# Fitting a nanobody to an acyl-CoA thioesterase

The surface this nanobody covered, on an acyl-CoA thioesterase from Alphaproteobacteria, centered on a helix beside a strand. The helix offered a mix of charged and nonpolar side chains, and the strand offered backbone groups for hydrogen bonding.

Target: MSEAPVAQFWFAATALPEHIDELGHVNNKVYVAWAEEAGVRHWRAFATPAEQAQYVWVAARFEMDFLRETKLGETLRVETWLGELRGAHFDRHVRILGADGKERARAKTTWALLDAVKRRPARVPIELAERFARTVC

Starting nanobody: QVQLQESGGGLVQSGGSLRLSCAASRNISSLSEVGWYRQAPGNQRELVASIFSVGTTEYVDSVKGRFTISRDIAENTVYLQMNSLNPEDTAVYYCKGSKFLLFGNPGYWGKGTQVTVSS

Structure prediction before any mutation:
């Protein structure tokens, strides 16, 4: 049995009234928004100002499993770590845990790097990828 | 396409307060994040505070406890309440709206509003 990866970045979230759907649980689209937020905040905390000005990330693929329901007022831990790098594409994993430590949702996302000036795909620079690989929250 | 308009800037004494408004031309809940950035002369534009579509807020350390970001979805407006201002807060303040599943430089930017804090 393989050990769970160590999160490179994480944050706490709370299930708010605006998150709750007609079934009385957190709407699935909210988990998608939390998974996106994890990527945004990890990038913002890690990337230099020059890199943030130069690069844009576009979701190329977004896969999520919705595993357990979340009720109003529950505290969640949103965790993320990077996966495979393939040229201009970088995988990001997200898991969203309840206070009981059980997964509410799990995502694998693929992000394409774009050059903001040329407006076209760019290869992820090796030094950026190496720095990302060493991040630990 | 979303247009953003900042207002509420001006001249204020050190220790004073201002409230900035960012009015959006379309539903702000369709944006993944709305953030306030600032740029002082000679510096790069830097994040000050942001609010995500799911309500999470984030602040740079230098403004924690002094600034509060909030929103009124019905009025399509995001606010930055700035208290205990000091001269180092002097800058042009910009509102930025971000699209879902796209982050980095693209997004919707306002034209900015000047905040000047006198000693």

All structures and shifts in binding were computed, and none was checked by measurement. Numbering runs sequentially along each chain, without an antibody scheme. A script chose the changes, applying them to the best binder so far, called the working design.

## Ser50Asn, Val54Tyr, Phe103Gly and Asn105Leu

Binder Phe103 lay against target Val40, Trp43, Trp57 and Trp111, and binder Val54 against target His19 and Trp34. Binder Ser50 and Asn105 only grazed the surface. In silico, these four changes lowered affinity.

Tyr54 reached target Val30 and Ala33, but Gly103 gave up the ring's packing and a backbone hydrogen bond to target Trp57. That loss was a plausible cause, though it was not isolated.

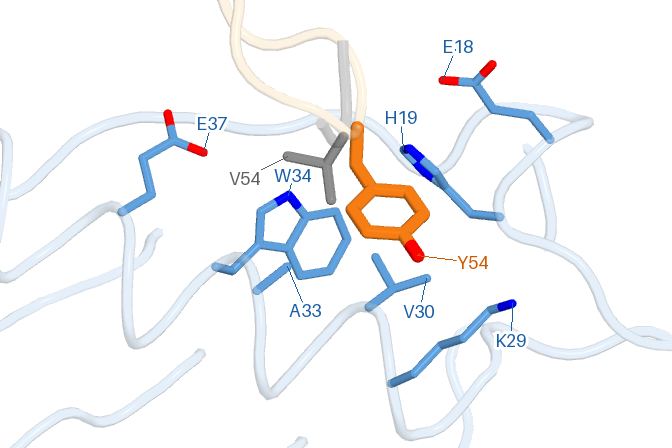
Val54Tyr near target His19 and Trp34, with the old side chain gray, the new one orange and target residues blue. These views use one predicted model apiece and draw its polar contacts as dashes; the text goes by what most predictions agree on, which may be fewer bonds.

## Asn105Gly and Pro106Gly

In the binder's CDR3 loop, Asn105 brushed target Val56 and Pro106 rested on it. Modelled binding moved upward with glycine at both positions, and this became the working design.

Gly106 made no lasting contact, but Gly105 formed backbone hydrogen bonds with target Gln52 and Tyr55. The more flexible loop probably let its backbone approach the target.

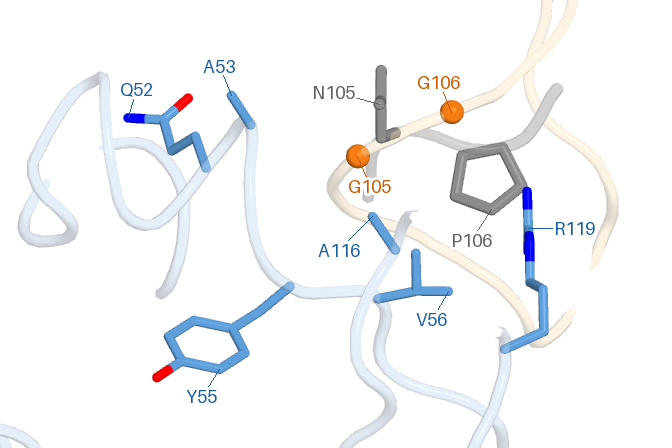
Asn105Gly and Pro106Gly near target Gln52, Tyr55 and Val56.

## Ser53Tyr

Ser53, in the binder's CDR2, hardly reached target Ala33. With tyrosine there, the binder's hold was predicted to tighten, and the change was kept.

Tyr53 settled against that alanine, probably covering a nonpolar patch that serine was too short to bury.

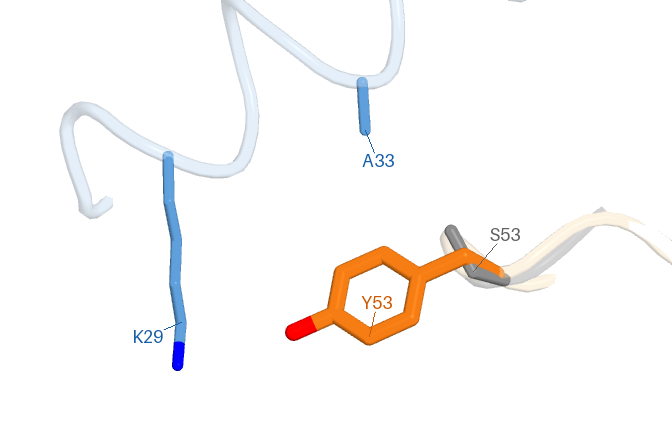
Ser53Tyr near target Lys29 and Ala33.

## Leu101Gly

Binder Leu101, in CDR3, leaned on target Ala59 and Phe62, while its backbone hydrogen-bonded to target Glu36 and Ala59. In the glycine variant, predicted recognition was about the same, so the working design retained leucine.

The side-chain packing disappeared, but the backbone bonds survived and binder Phe100 settled against target Ala33. This position seemed to contribute mainly through its backbone.

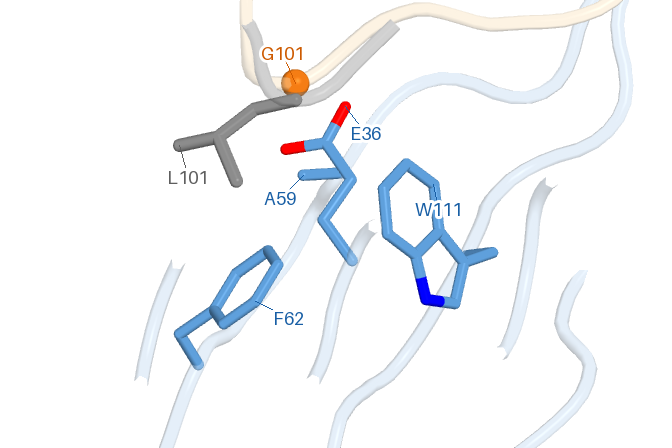
Leu101Gly near target Glu36, Ala59 and Phe62.

## Phe100Met and Gly104Ser

Binder Phe100 skimmed target Ala33 and Glu36, while binder Gly104 skimmed target Trp43, Gln52, Tyr55 and Val56. In silico, the pair of changes lowered affinity sharply.

Met100 only grazed target Glu36, Ser104 found no stable partner, and binder Leu101 and Leu102 lost packing along the target strand. Either change could have unsettled the loop.

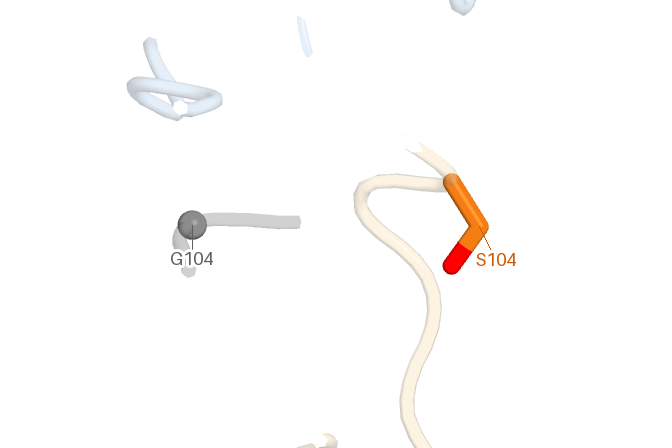
Gly104Ser, with the old binder overlaid on the new pose and no target residue close enough to draw.

## Thr56Val and Leu101Arg

Binder Thr56, in CDR2, hydrogen-bonded to target Glu37, and binder Leu101 sat against target Ala59 and Phe62. After both changes, modelled binding fell far below that of the working design.

Valine, lacking a hydroxyl, lost the bond to target Glu37. Arg101 lost leucine's packing and the backbone bond to target Ala59. Both missing bonds may have mattered.

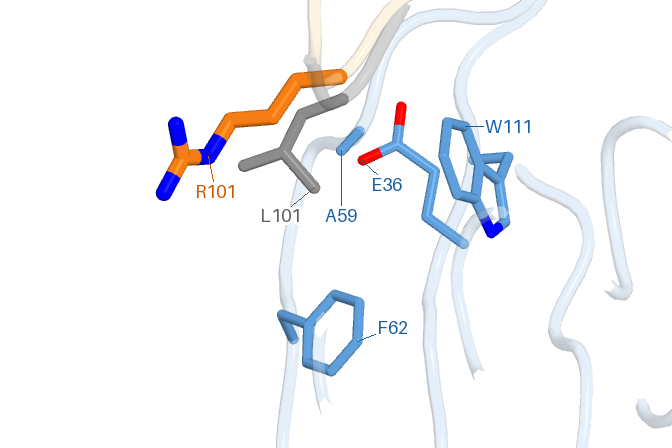
Leu101Arg near target Glu36, Ala59 and Phe62.

## Ile28Leu, Thr56Ser, Leu101Gly and Gly104Ser

Binder Ile28, in CDR1, had no regular partner. Binder Thr56 bonded to target Glu37, Leu101 lay along the target strand, and Gly104 brushed target Trp43. With all four changes, the hold was predicted to tighten, and all were carried forward.

Leu28 stayed out of contact, while Ser56 and Gly101 preserved their positions' hydrogen bonds. Ser104 now nestled against target Trp43, hydrogen-bonding to it and to the backbone of target Gln52 and Tyr55. The same serine had found no partner alongside Met100 and Leu101, so its fit probably depended on the surrounding loop. No single change could be credited.

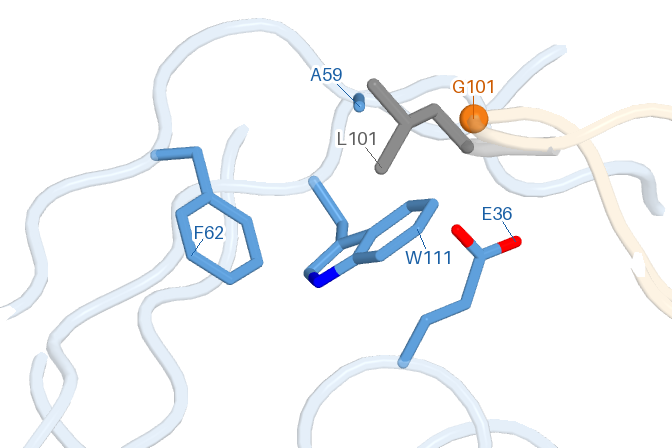
Leu101Gly among target Glu36, Ala59, Phe62 and Trp111.

## Phe52Trp and Val54Asn

In the binder's CDR2, Phe52 covered target Glu37, Val40 and Arg41, and Val54 met target His19 and Trp34. Predicted recognition was poorer in this variant.

Both replacements kept those partners, and Asn54 added a hydrogen bond to the backbone of target Val30. Binder Phe103 slipped off target Gly39, but the contacts did not clearly explain the decline.

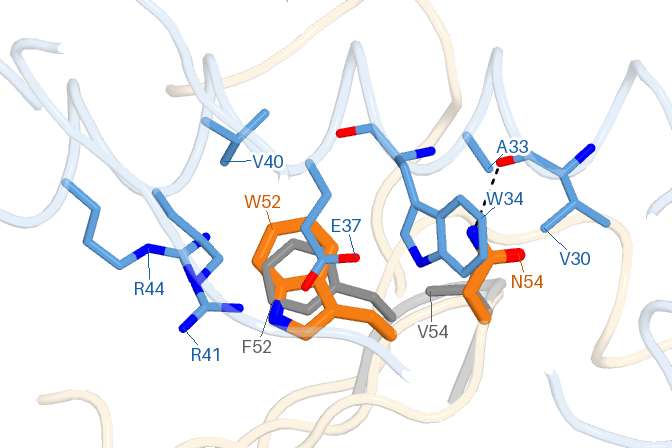
Phe52Trp and Val54Asn near target Val30, Trp34, Glu37 and Arg41.

## Gly101Leu and Phe103Gly

Binder Gly101 bonded through its backbone to target Glu36 and Ala59, and binder Phe103 sat among the target's tryptophans. In silico, changing both greatly reduced affinity.

Leu101 gained packing but lost those bonds, and Gly103 merely brushed target Trp57. Since leucine had been tolerated at 101 earlier, removing the ring was the likelier cause.

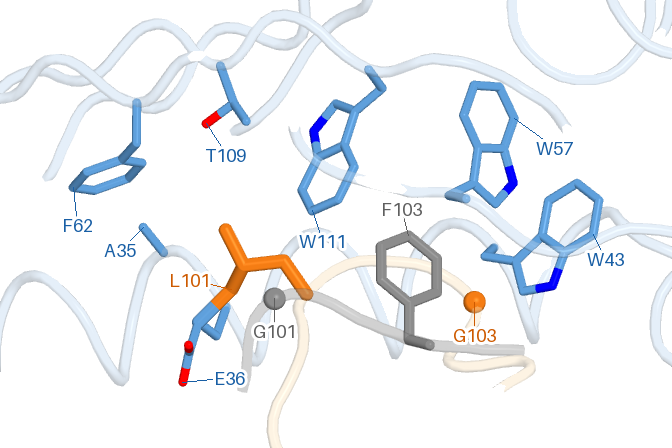
Gly101Leu and Phe103Gly near target Glu36, Trp43, Trp57 and Trp111.

## Ser50Glu, Glu58Tyr, Phe100Tyr and Phe103Asn

Binder Ser50 grazed target Arg44, and binder Glu58 formed salt bridges with target Arg41 and Arg44. In CDR3, Phe100 rested on target Ala33 and Phe103 filled the tryptophan pocket. Modelled binding dropped steeply after these changes.

The binder shifted position. Glu50 paired with target Arg44 and Tyr100 reached target Val40 and Trp111, but Tyr58 could not keep the salt bridges and Asn103 left the pocket. The new contacts apparently could not replace the old.

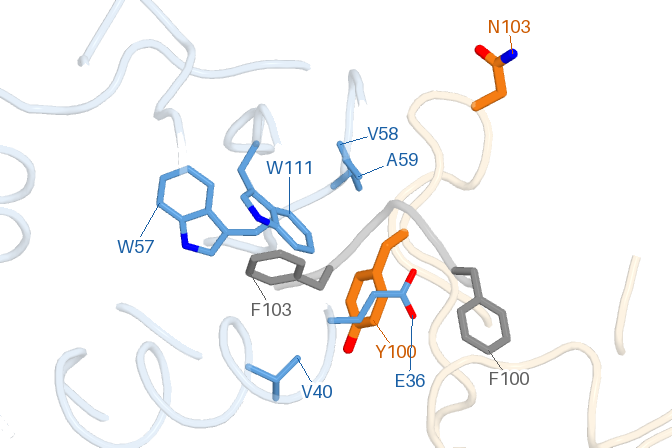
Phe100Tyr and Phe103Asn near target Val40, Trp57 and Trp111, with the old binder overlaid on the new pose.

## Ser32Asn, Glu33Asp, Val54Ile and Ser56Lys

In the binder's CDR1, Ser32 brushed target Glu36 and Glu33 paired with target Arg44. In CDR2, Val54 met target His19 and Trp34, and Ser56 bonded to target Glu37. With these changes, the hold was predicted to loosen greatly.

The binder could not be placed reliably, leaving no contacts to interpret. Aspartate's shorter reach or lysine's bulk might have contributed.

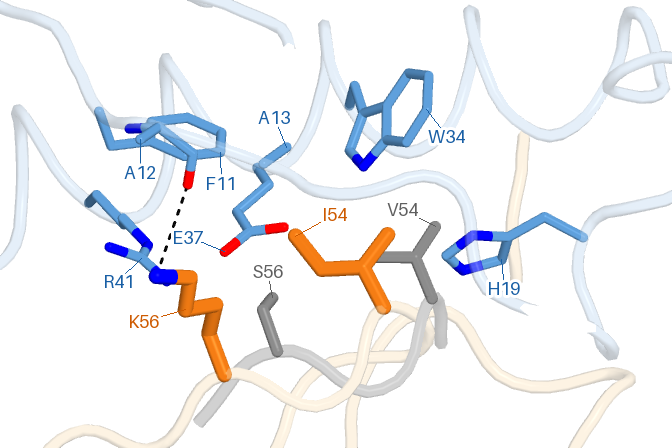
Val54Ile and Ser56Lys with target His19, Trp34 and Glu37.

## Gly105Asp

Binder Gly105 now only brushed target Gln52, Tyr55 and Val56. In the aspartate variant, predicted recognition was poorer.

Asp105 just reached target Ala53, while binder Ser104 lost its hydrogen bonds to target Trp43 and Gln52. Glycine's value here probably lay in letting its neighbor sit well.

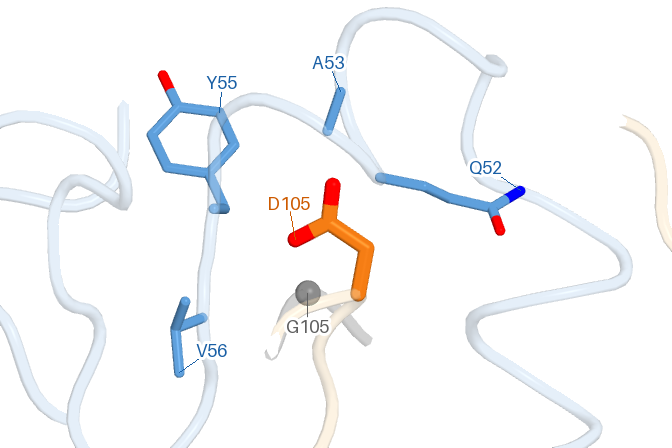
Gly105Asp near target Gln52, Ala53, Tyr55 and Val56.

## Gly105Val

The same binder glycine, lightly touching the start of the target strand, became valine. In silico, affinity fell substantially.

Val105 packed against target Val56, but binder Leu102 lost that partner and binder Ser104 lost target Trp43. A branched side chain likely restricted a backbone shape that glycine allowed.

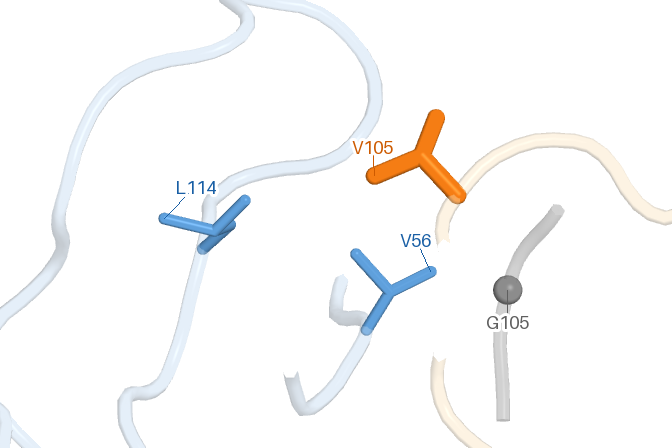
Gly105Val near target Val56 and Leu114, with the old binder overlaid on the new pose.

## Ser29Phe, Val34Thr, Tyr53Leu and Gly105Phe

Binder Ser29 and Val34, in CDR1, had no consistent target contact. Binder Tyr53 covered target Ala33, and Gly105 skimmed the strand. Modelled binding moved far downward after the four changes.

Phe105 reached target Val56, Val58 and Arg119, but the binder shifted. Leu53 lost contact, and binder Glu58 parted from target Arg41. Bulk at 105 may again have disturbed the fit, although its effect was not isolated.

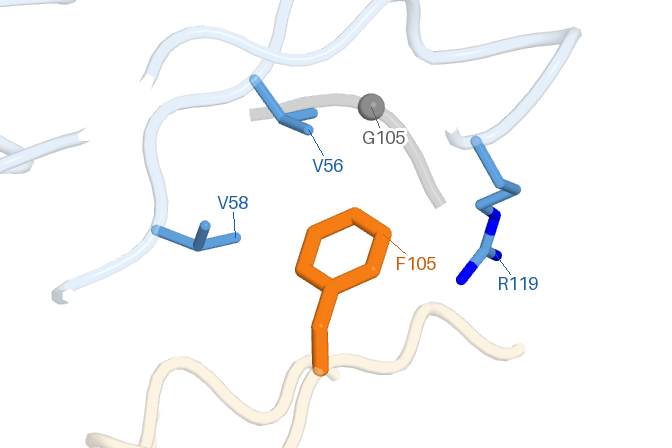
Gly105Phe near target Val56, Val58 and Arg119, with the old binder overlaid on the new pose.

## Ser32Tyr, Ser50Asn, Leu102Tyr and Phe103Tyr

Binder Ser32 and Ser50 grazed target Glu36 and Arg44, respectively. Binder Leu102 rested on target Val56, and Phe103 occupied the pocket. With these changes, the hold was predicted to weaken severely.

All three tyrosines added contacts, including hydrogen bonds from Tyr103 to target Arg92 and Trp111. Binder Leu47 and Glu58 lost packing against target Arg44 and Arg41, but the contacts did not account for so large a drop.

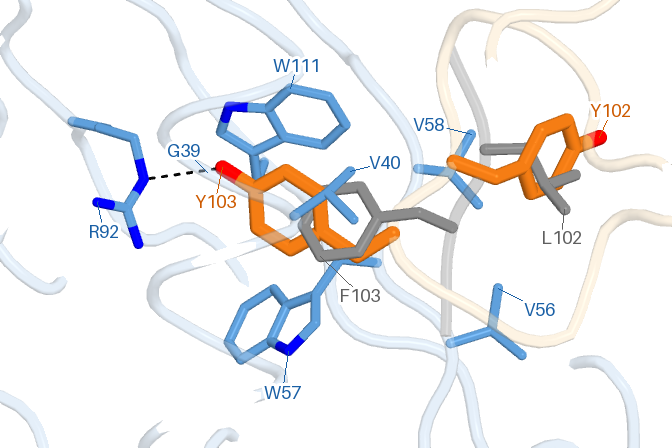
Leu102Tyr and Phe103Tyr near target Val56, Trp57, Arg92 and Trp111.

## Phe103His

Binder Phe103 touched target Gly39, Val40, Trp43, Trp57 and Trp111. In the histidine variant, predicted recognition was essentially intact, and the working design kept phenylalanine.

His103 retained the backbone bond to target Trp57 and all the packing except that with target Gly39, suggesting that another flat ring could serve here.

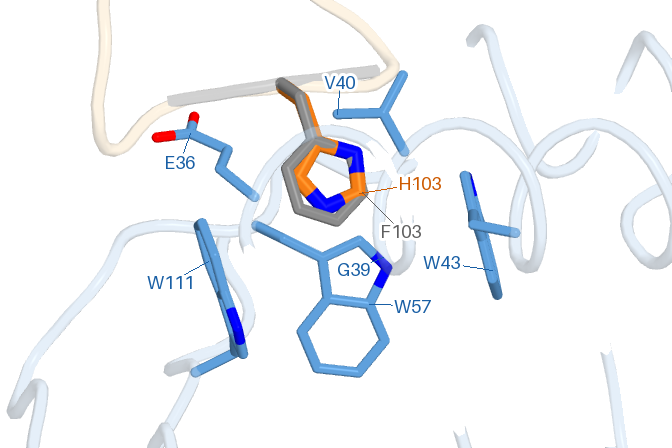
Phe103His among target Val40, Trp43, Trp57 and Trp111.

## What this target wants from a binder

The best design combined Ile28Leu, Ser53Tyr, Thr56Ser, Leu101Gly, Gly104Ser, Asn105Gly and Pro106Gly. It was predicted to bind far better than the starting nanobody, with a confidently modelled interface.

Final nanobody: QVQLQESGGGLVQSGGSLRLSCAASRNLSSLSEVGWYRQAPGNQRELVASIFYVGSTEYVDSVKGRFTISRDIAENTVYLQMNSLNPEDTAVYYCKGSKFGLFSGGGYWGKGTQVTVSS

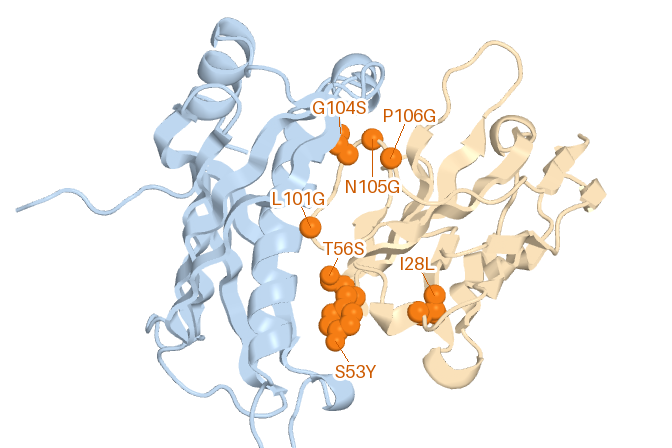
The final complex, with the target pale blue, the binder pale orange and side chains that differ from the start as orange spheres.

Along the target strand, the predictions favored a flexible CDR3 anchored by a ring. Binder position 103 suited phenylalanine or histidine among the target's tryptophans, with Leu102 resting on target Val56. Binder position 101 accepted glycine or leucine while its backbone bonds survived. Serine at 104 added hydrogen bonds in a loop with glycines at 101, 105 and 106.

Along the helix, they favored binder Tyr53 over target Ala33, binder Phe52 across target Val40, and a small hydroxyl side chain at binder position 56 for target Glu37. Binder Glu33 and Glu58 supplied negative charge for the target's arginines, while framework Leu47 and CDR2 Val54 added nonpolar packing.

The predictions argued most directly against replacing binder Gly105. Variants that removed the ring at 103 also fared worse, though always alongside other changes. Extra contacts alone were a poor guide, since several variants gained them while predicted binding fell.